User: The target is a DUF5615 domain-containing protein from Sphingomonas: MKLLADQNVHRRVVLRLRDAGYDVEFILETMPGRLDEQILARPDIGELVFITGDKGFGRWIFDLGLPRPLSILYSRLPQPDWADTADRLLRILEEGVAPGQMITITKDGERTKPFPLGASNG

The starting minibinder has 86 residues: QNYRFIRFMLRVLLLLRLMREQGMSPVELRRYVRNVLRRLDRYEAGEISEESEEEEEDYSGWFAANVAGATPEERAEFRRRLERLL

Structure prediction before any mutation:
């Protein structure tokens, strides 16, 4: 399982996930100045669990049915709260992330929404 | 001119072109183009609305919100550009 962290994810979150043993690509390091369209158009996007603080990616997937990551971890936690964000992500990853889902992380808990039409696309 | 709509149209077309440039098969690309055309058809039929945009975790209103300010002629141009990708 490979993780792709959007550039709006705090650098310390990325480092904490790597320290826990996860394979994390950080967009700030590999795709600086990227557009959302460039991320979605990646040939490998369907193999990646995407971590983001931006609600915009769900719009492309749920409203338009366009290419999608394996799953999305969408954090609504404030970006300065990086330690809480890292703890929440580590717990979710340890429990296992099923394919074809957006998991929305809030201070009150997590919500899971399955991707539309994803079964036919694999 | 509806700046919100024009920006939205160009972003969708950019994504579809990038997918082709990154090697997506013509068959798979046409499936995604048809998904966008279907959404536009549903919007014009009154099957989707802007009301869902107020709930940002409910994504169903985003397309409608971006298209709502477009004239019929502007929507026809968007459809024409999408159809050229088929």
């Amino acid at each position: 399982m490979k993780l792709l962290a959007d550039q709006n994810v705090h650098r310390r979150v990325v480092l904490r996930l790597r320290d826990a043993g996860y394979d994390v690509e950080f967009i700030l390091e590999t795709m600086p100045g990227r557009l959302d369209e460039q991320i979605l158009a990646r040939p490998d996007i369907g193999e990646l669990v995407f971590i983001t603080g931006d609600k915009g990616f769900g719009r492309w997937i749920f409203d338009l049915g366009l290419p999608r990551p394996l799953s999305i971890l969408y954090s609504r936690l404030p970006q300065p709260d990086w330690a809480d964000t890292a703890d929440r992500l580590l717990r979710i990853l340890e429990e296992g992330v099923a394919p074809g889902q957006m998991i929305t992380i809030t201070k009150d808990g997590e919500r899971t929404k399955p991707f539309p039409l994803g079964a036919s696309n694999g | 001119q509806n700046y919100r709509f024009i920006r939205f149209m160009l972003r969708v077309l950019l994504l579809l072109r990038l997918m082709r440039e990154q090697g997506m098969s013509p068959v798979e690309l046409r499936r995604y183009v048809r998904n966008v055309l279907r959404r536009l058809d549903r919007y014009e039929a009154g099957e989707i609305s802007e009301e869902s945009e107020e709930e940002e975790e409910d994504y169903s209103g985003w397309f409608a919100a971006n298209v709502a300010g477009a004239t019929p002629e502007e929507r026809a141009e968007f459809r024409r550009r999408l159809e050229r990708l088929l």

Where do they meet?

Model: Binder helix 1 lies against target Glu37, Leu40, Ala41 and Trp60. Helix 2 follows target Asp63 through Pro67, a loop reaches target Arg76 and Arg111, and helix 3 meets target Arg59, Trp60, Asp63 and Leu64. Every structure and outcome here is computed, not measured.

User: With the start as our reference, is the R11S, R39Y mutant a gain, a loss or neutral for binding?

Model: A large predicted loss. Binder Arg11 forms salt bridges with target Asp36 and Glu37, and binder Arg39 with target Asp63. Serine and tyrosine offer hydrogen bonds but no charge, which probably serves this acidic surface less well.

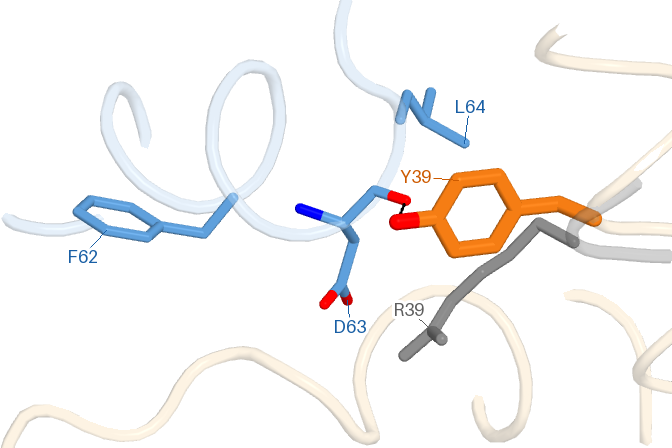
R39Y near target Phe62, Asp63 and Leu64, with the old side chain gray, the new orange and target residues blue. In every panel, a dashed line is a polar contact in that particular model; only those that persist from model to model count as bonds in the text.

User: What happens with M19W and Y59R?

Model: Predicted binding gets weaker. Binder Trp19 adds a hydrogen bond to the backbone of target Leu40. In the loop, however, arginine loses the tyrosine's packing against target Gly58, Arg59, Phe62 and Met102, suggesting that this patch prefers an aromatic ring.

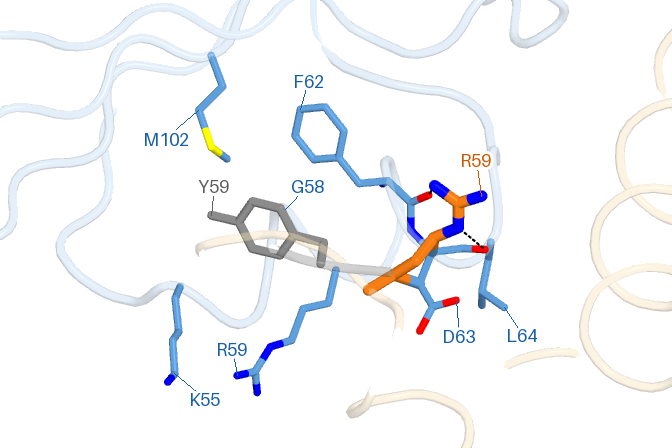
Y59R near target Gly58, Arg59, Phe62 and Met102.

User: Does E28T with V67L improve, impair or maintain binding?

Model: It likely maintains it, and the reference stays. These positions, in binder helices 2 and 3, make no lasting target contact before or after mutation.

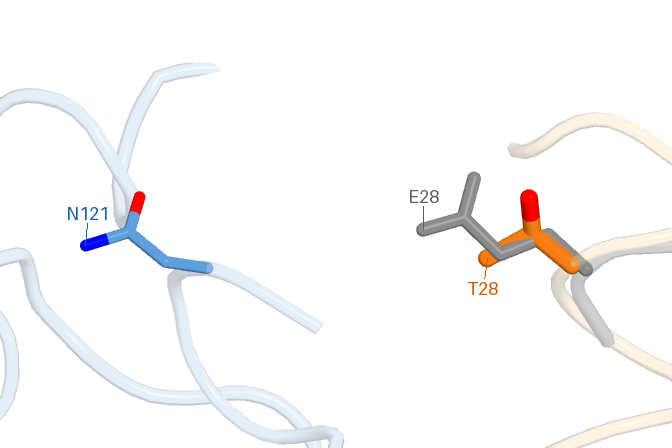
E28T near target Asn121.

User: How would you label R11D with F63E?

Model: A large predicted loss, with no reliable placement of the binder. The mutations remove binder Arg11's salt bridges and the Phe63 ring that rests on target Leu64. Two new carboxylates plausibly repel this acidic site.

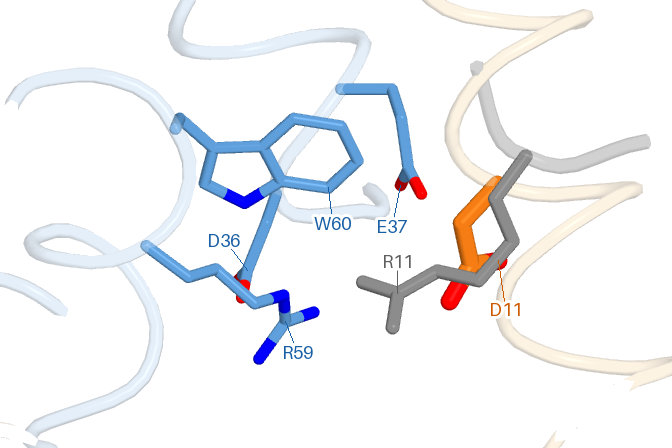
R11D near target Asp36, Glu37 and Trp60.

User: What if we go with L16Y and W62F?

Model: Binding is expected to weaken. Binder Leu16 only grazes the target, and tyrosine finds no hold there. In helix 3, Phe62 keeps most of the tryptophan's contacts but misses target Leu64, so the larger ring may fill this site better.

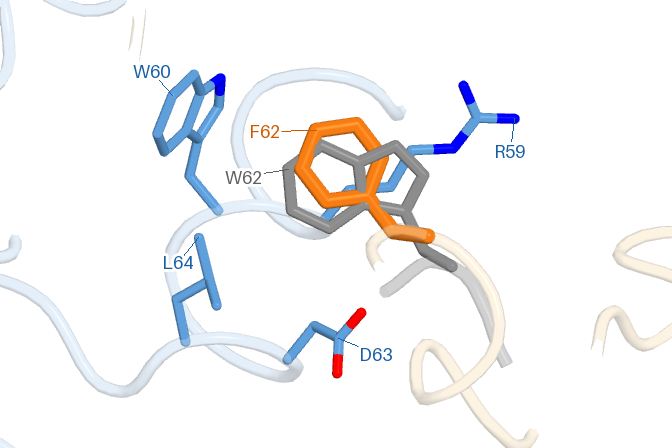
W62F near target Arg59, Trp60, Asp63 and Leu64.

User: Estimate the effect of L18A with E57Y.

Model: It likely impairs binding. Shortening binder Leu18 removes helix 1 packing against target Glu37 and Gln38. In the loop, Tyr57 leans on target Arg111 but gives up the glutamate's salt bridges to Arg76 and Arg111. Either loss could matter.

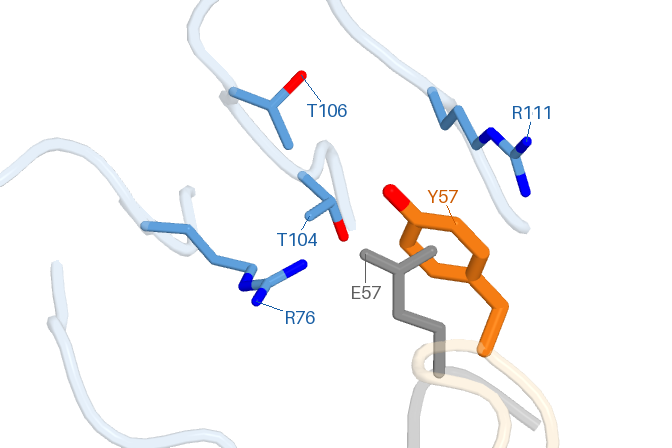
E57Y near target Arg76 and Arg111.

User: Is F8L with L15Q a gain, a loss or neutral?

Model: A large computed loss, leaving the binder's position uncertain. Binder Phe8 is peripheral, but Leu15 nestles among target Glu37, Leu40, Ala41, Trp60 and Leu66. A polar amide in that mostly hydrophobic pocket is the likelier cause.

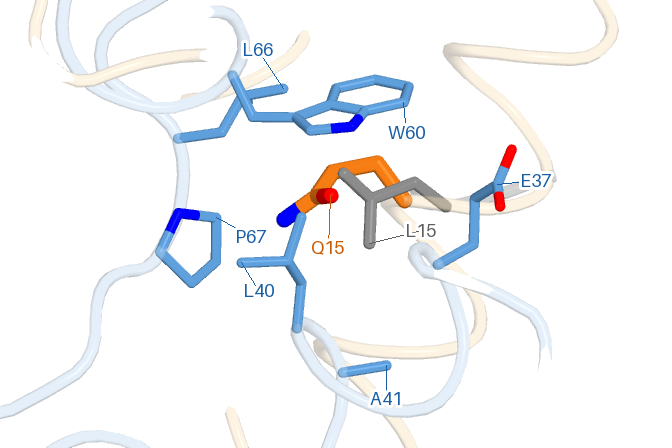
L15Q overlaid on the earlier pose, near target Leu40, Ala41, Trp60 and Leu66.

User: What happens with M24I and E56H?

Model: Predicted binding is roughly unchanged, and neither mutation is kept. Binder Met24 only brushes target Pro67, and Glu56 has no steady partner. Neither new loop residue engages the target.

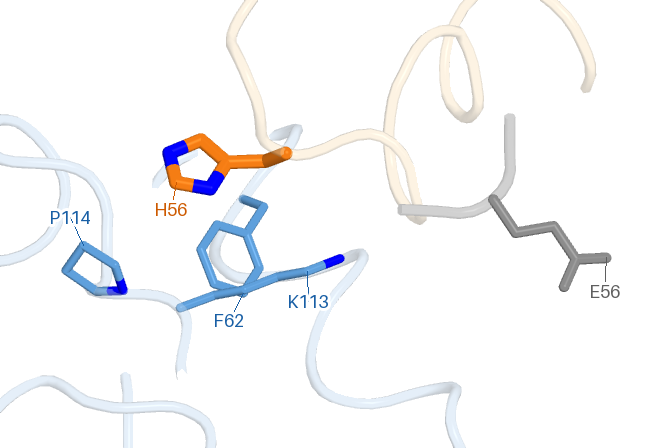
E56H near target Phe62, Lys113 and Pro114, with the old binder overlaid on the new pose.

User: Would L14K with F63K improve, impair or maintain binding?

Model: It likely impairs it severely, and no dependable complex emerges. In the reference, binder Leu14 lies against target Glu37 and binder Phe63 against target Leu64. Positive charge apparently cannot replace that packing, even near acidic residues.

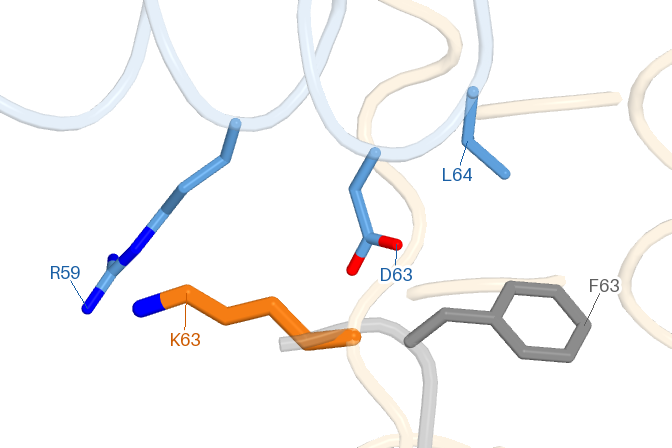
F63K overlaid on the earlier pose, near target Arg59, Asp63 and Leu64.

User: Label the L15F, M19Y mutant.

Model: A predicted loss. Binder Phe15 reaches target Pro67 but loses Trp60, while binder Tyr19 keeps target Pro67 and loses Ala41. Two rings a helical turn apart may be too bulky to seat well.

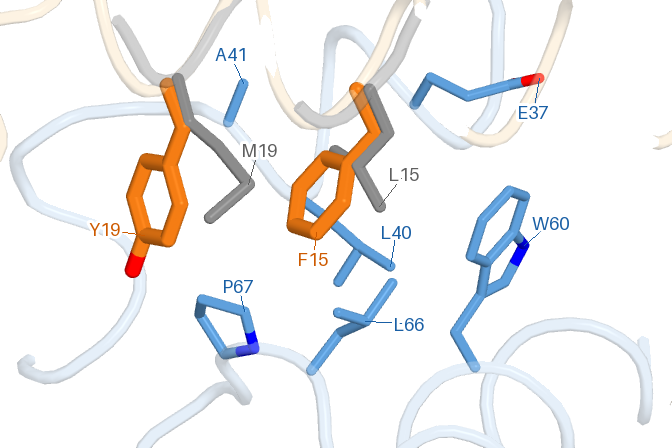
L15F and M19Y near target Ala41, Trp60 and Pro67.

User: What happens if M19Y comes with R31F instead?

Model: Predicted binding improves, making this the new reference. Binder Tyr19 touches target Ala41 and Pro67, as methionine does. On helix 2, Phe31 replaces an unengaged arginine and covers target Gly118 and Ala119. That added nonpolar contact plausibly helps, though its effect isn't isolated.

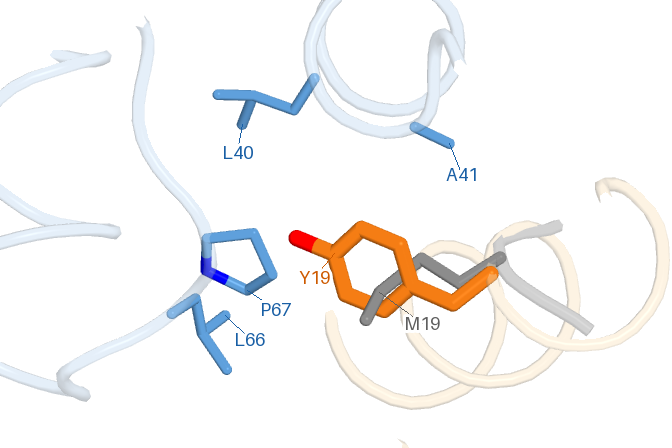
M19Y near target Ala41 and Pro67.

User: Against that reference, estimate R11E with E56D.

Model: It likely impairs binding. Binder Asp56 preserves the salt bridges that Glu56 now makes with target Arg76 and Arg111. Binder Glu11, however, turns attraction to target Glu37 into a close pairing of like charges, the more probable cause.

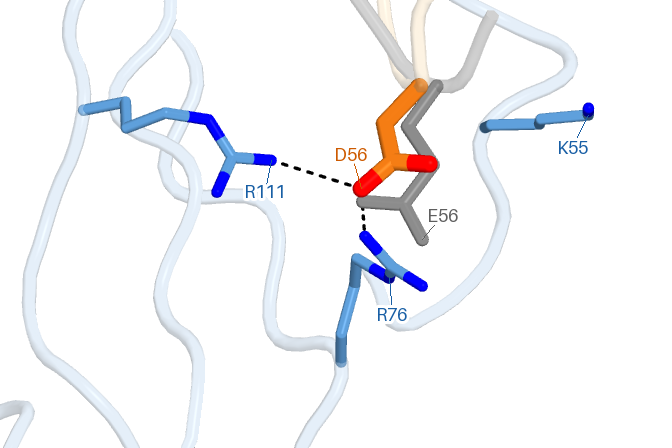
E56D near target Lys55, Arg76 and Arg111.

User: Gain, loss or neutral for N35H with W62R?

Model: A large predicted loss. At binder position 35, the hydrogen bond moves from the backbone of target Gly65 to that of Leu64. Binder Arg62 touches only target Asp63, giving up Arg59, Trp60 and Leu64. A flexible, charged chain seems a poor substitute for tryptophan's broad face.

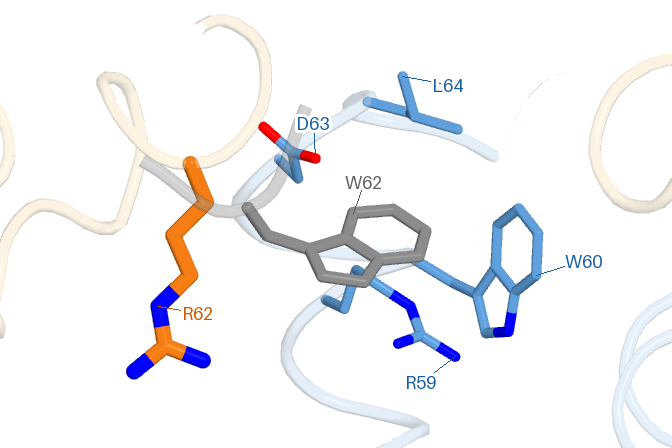
W62R near target Arg59, Trp60, Asp63 and Leu64.

User: What do L16I and V36H do to binding?

Model: It is predicted to get much weaker, with no trustworthy binding arrangement. Both original binder residues only skim target Leu66, so the contacts don't explain a drop this large.

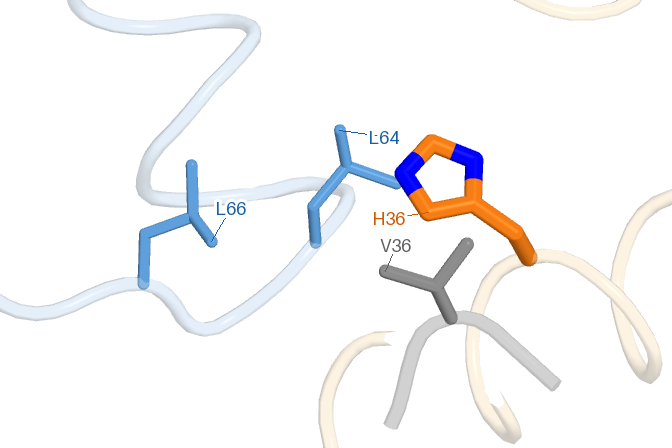
V36H near target Leu64 and Leu66.

User: What is your estimate for R11Y with E55Q?

Model: It likely impairs binding greatly. Binder position 55 stays unengaged, while Tyr11 rests on target Glu37 without the salt bridge and loses target Trp60. Every mutant replacing binder Arg11 has fared worse, suggesting that both its charge and its reach matter.

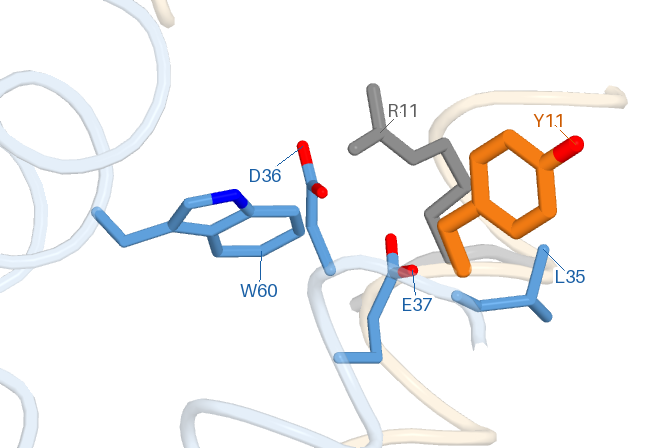
R11Y near target Asp36, Glu37 and Trp60.

User: Which label fits Y19L with E55D?

Model: A predicted gain, and both mutations join the reference. Binder Leu19 covers target Ala41 and Pro67 with less bulk, and binder Leu15 and Val36 now pack against target Leu66, perhaps reflecting a snugger fit. Binder Asp55 adds a backbone hydrogen bond to target Lys55, so either mutation may contribute.

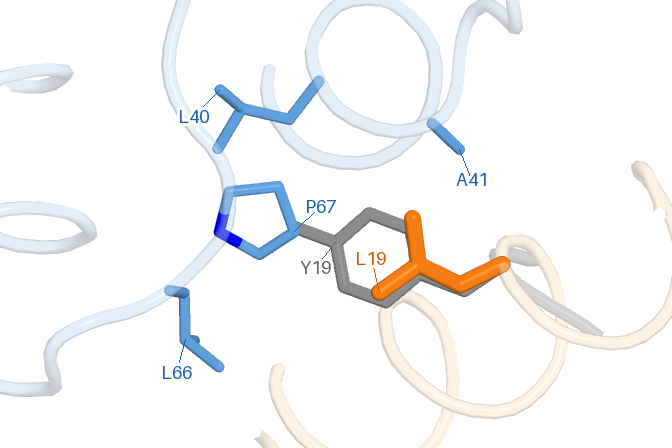
Y19L near target Ala41, Leu66 and Pro67.

User: What happens if we add N35K and E53Q?

Model: Modelled binding gets weaker. Binder Lys35 touches target Gly65 but lacks asparagine's hydrogen bond to its backbone, and binder Val36 loses target Leu66. Loop position 53 has no steady partner either way, which points toward the missing amide.

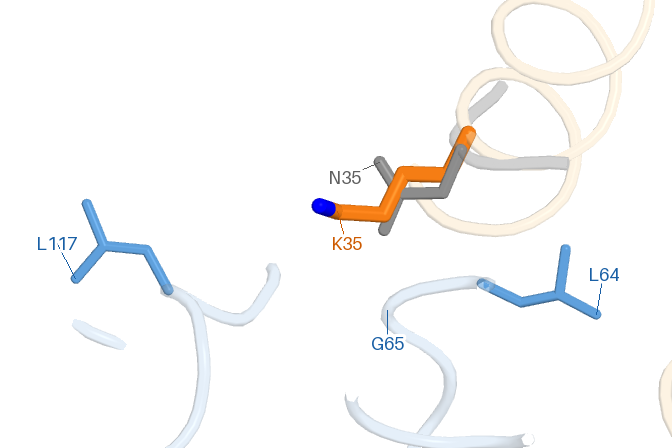
N35K near target Leu64, Gly65 and Leu117.

User: Does E57D with F63L improve, impair or maintain binding?

Model: It likely improves it, and both are kept. Binder Asp57 retains the salt bridge to target Arg111 and adds packing there, while binder Leu63 preserves the contacts with target Asp63 and Leu64. Salt bridges also form from binder Arg11 to target Asp36 and from binder Glu51 to target Lys55. The smaller side chains may let the interface settle.

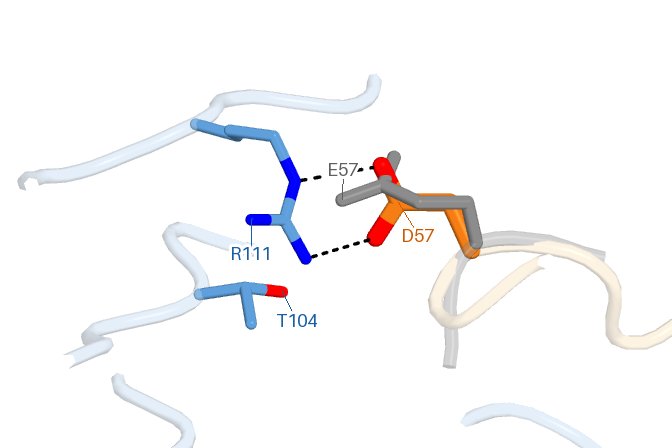
E57D near target Thr104 and Arg111.

User: Which design is best overall?

Model: That mutant, which carries M19L, R31F, E55D, E57D and F63L and is predicted to bind far better than the start, with a confidently modelled interface.

Its sequence is: QNYRFIRFMLRVLLLLRLLREQGMSPVELRFYVRNVLRRLDRYEAGEISEESEEDEDDYSGWLAANVAGATPEERAEFRRRLERLL

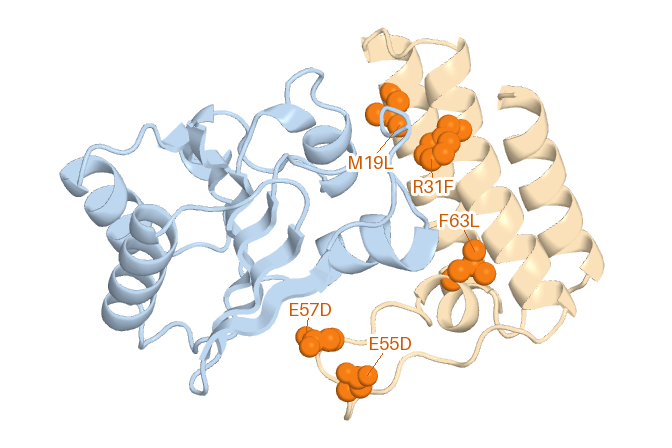
The final complex, with the target pale blue, the binder pale orange and side chains that differ from the start as orange spheres.

User: What does this target want from a binder?

Model: The predictions favor a hydrophobic center flanked by matched charges, although paired mutations make each residue's role an inference. At the center, binder Leu15 fills the pocket around target Leu40, Trp60 and Leu66, supported by leucines at binder positions 14, 18, 19 and 63. Aromatic rings suit binder Trp62 over target Trp60 and Leu64, binder Tyr59 against target Phe62 and Met102, and binder Phe31 on target Gly118 and Ala119.

Around these, the predictions favor binder Arg11 and Arg39 facing target Asp36, Glu37 and Asp63, and an acidic binder loop facing target Lys55, Arg76 and Arg111. Binder Asn35 supplies a short amide for the backbone of target Gly65.

They disfavor replacing binder Arg11, shrinking Leu18 or Trp62, placing a polar or aromatic residue at position 15, introducing histidine at 36, or putting charges at packing positions 14, 59, 62 and 63.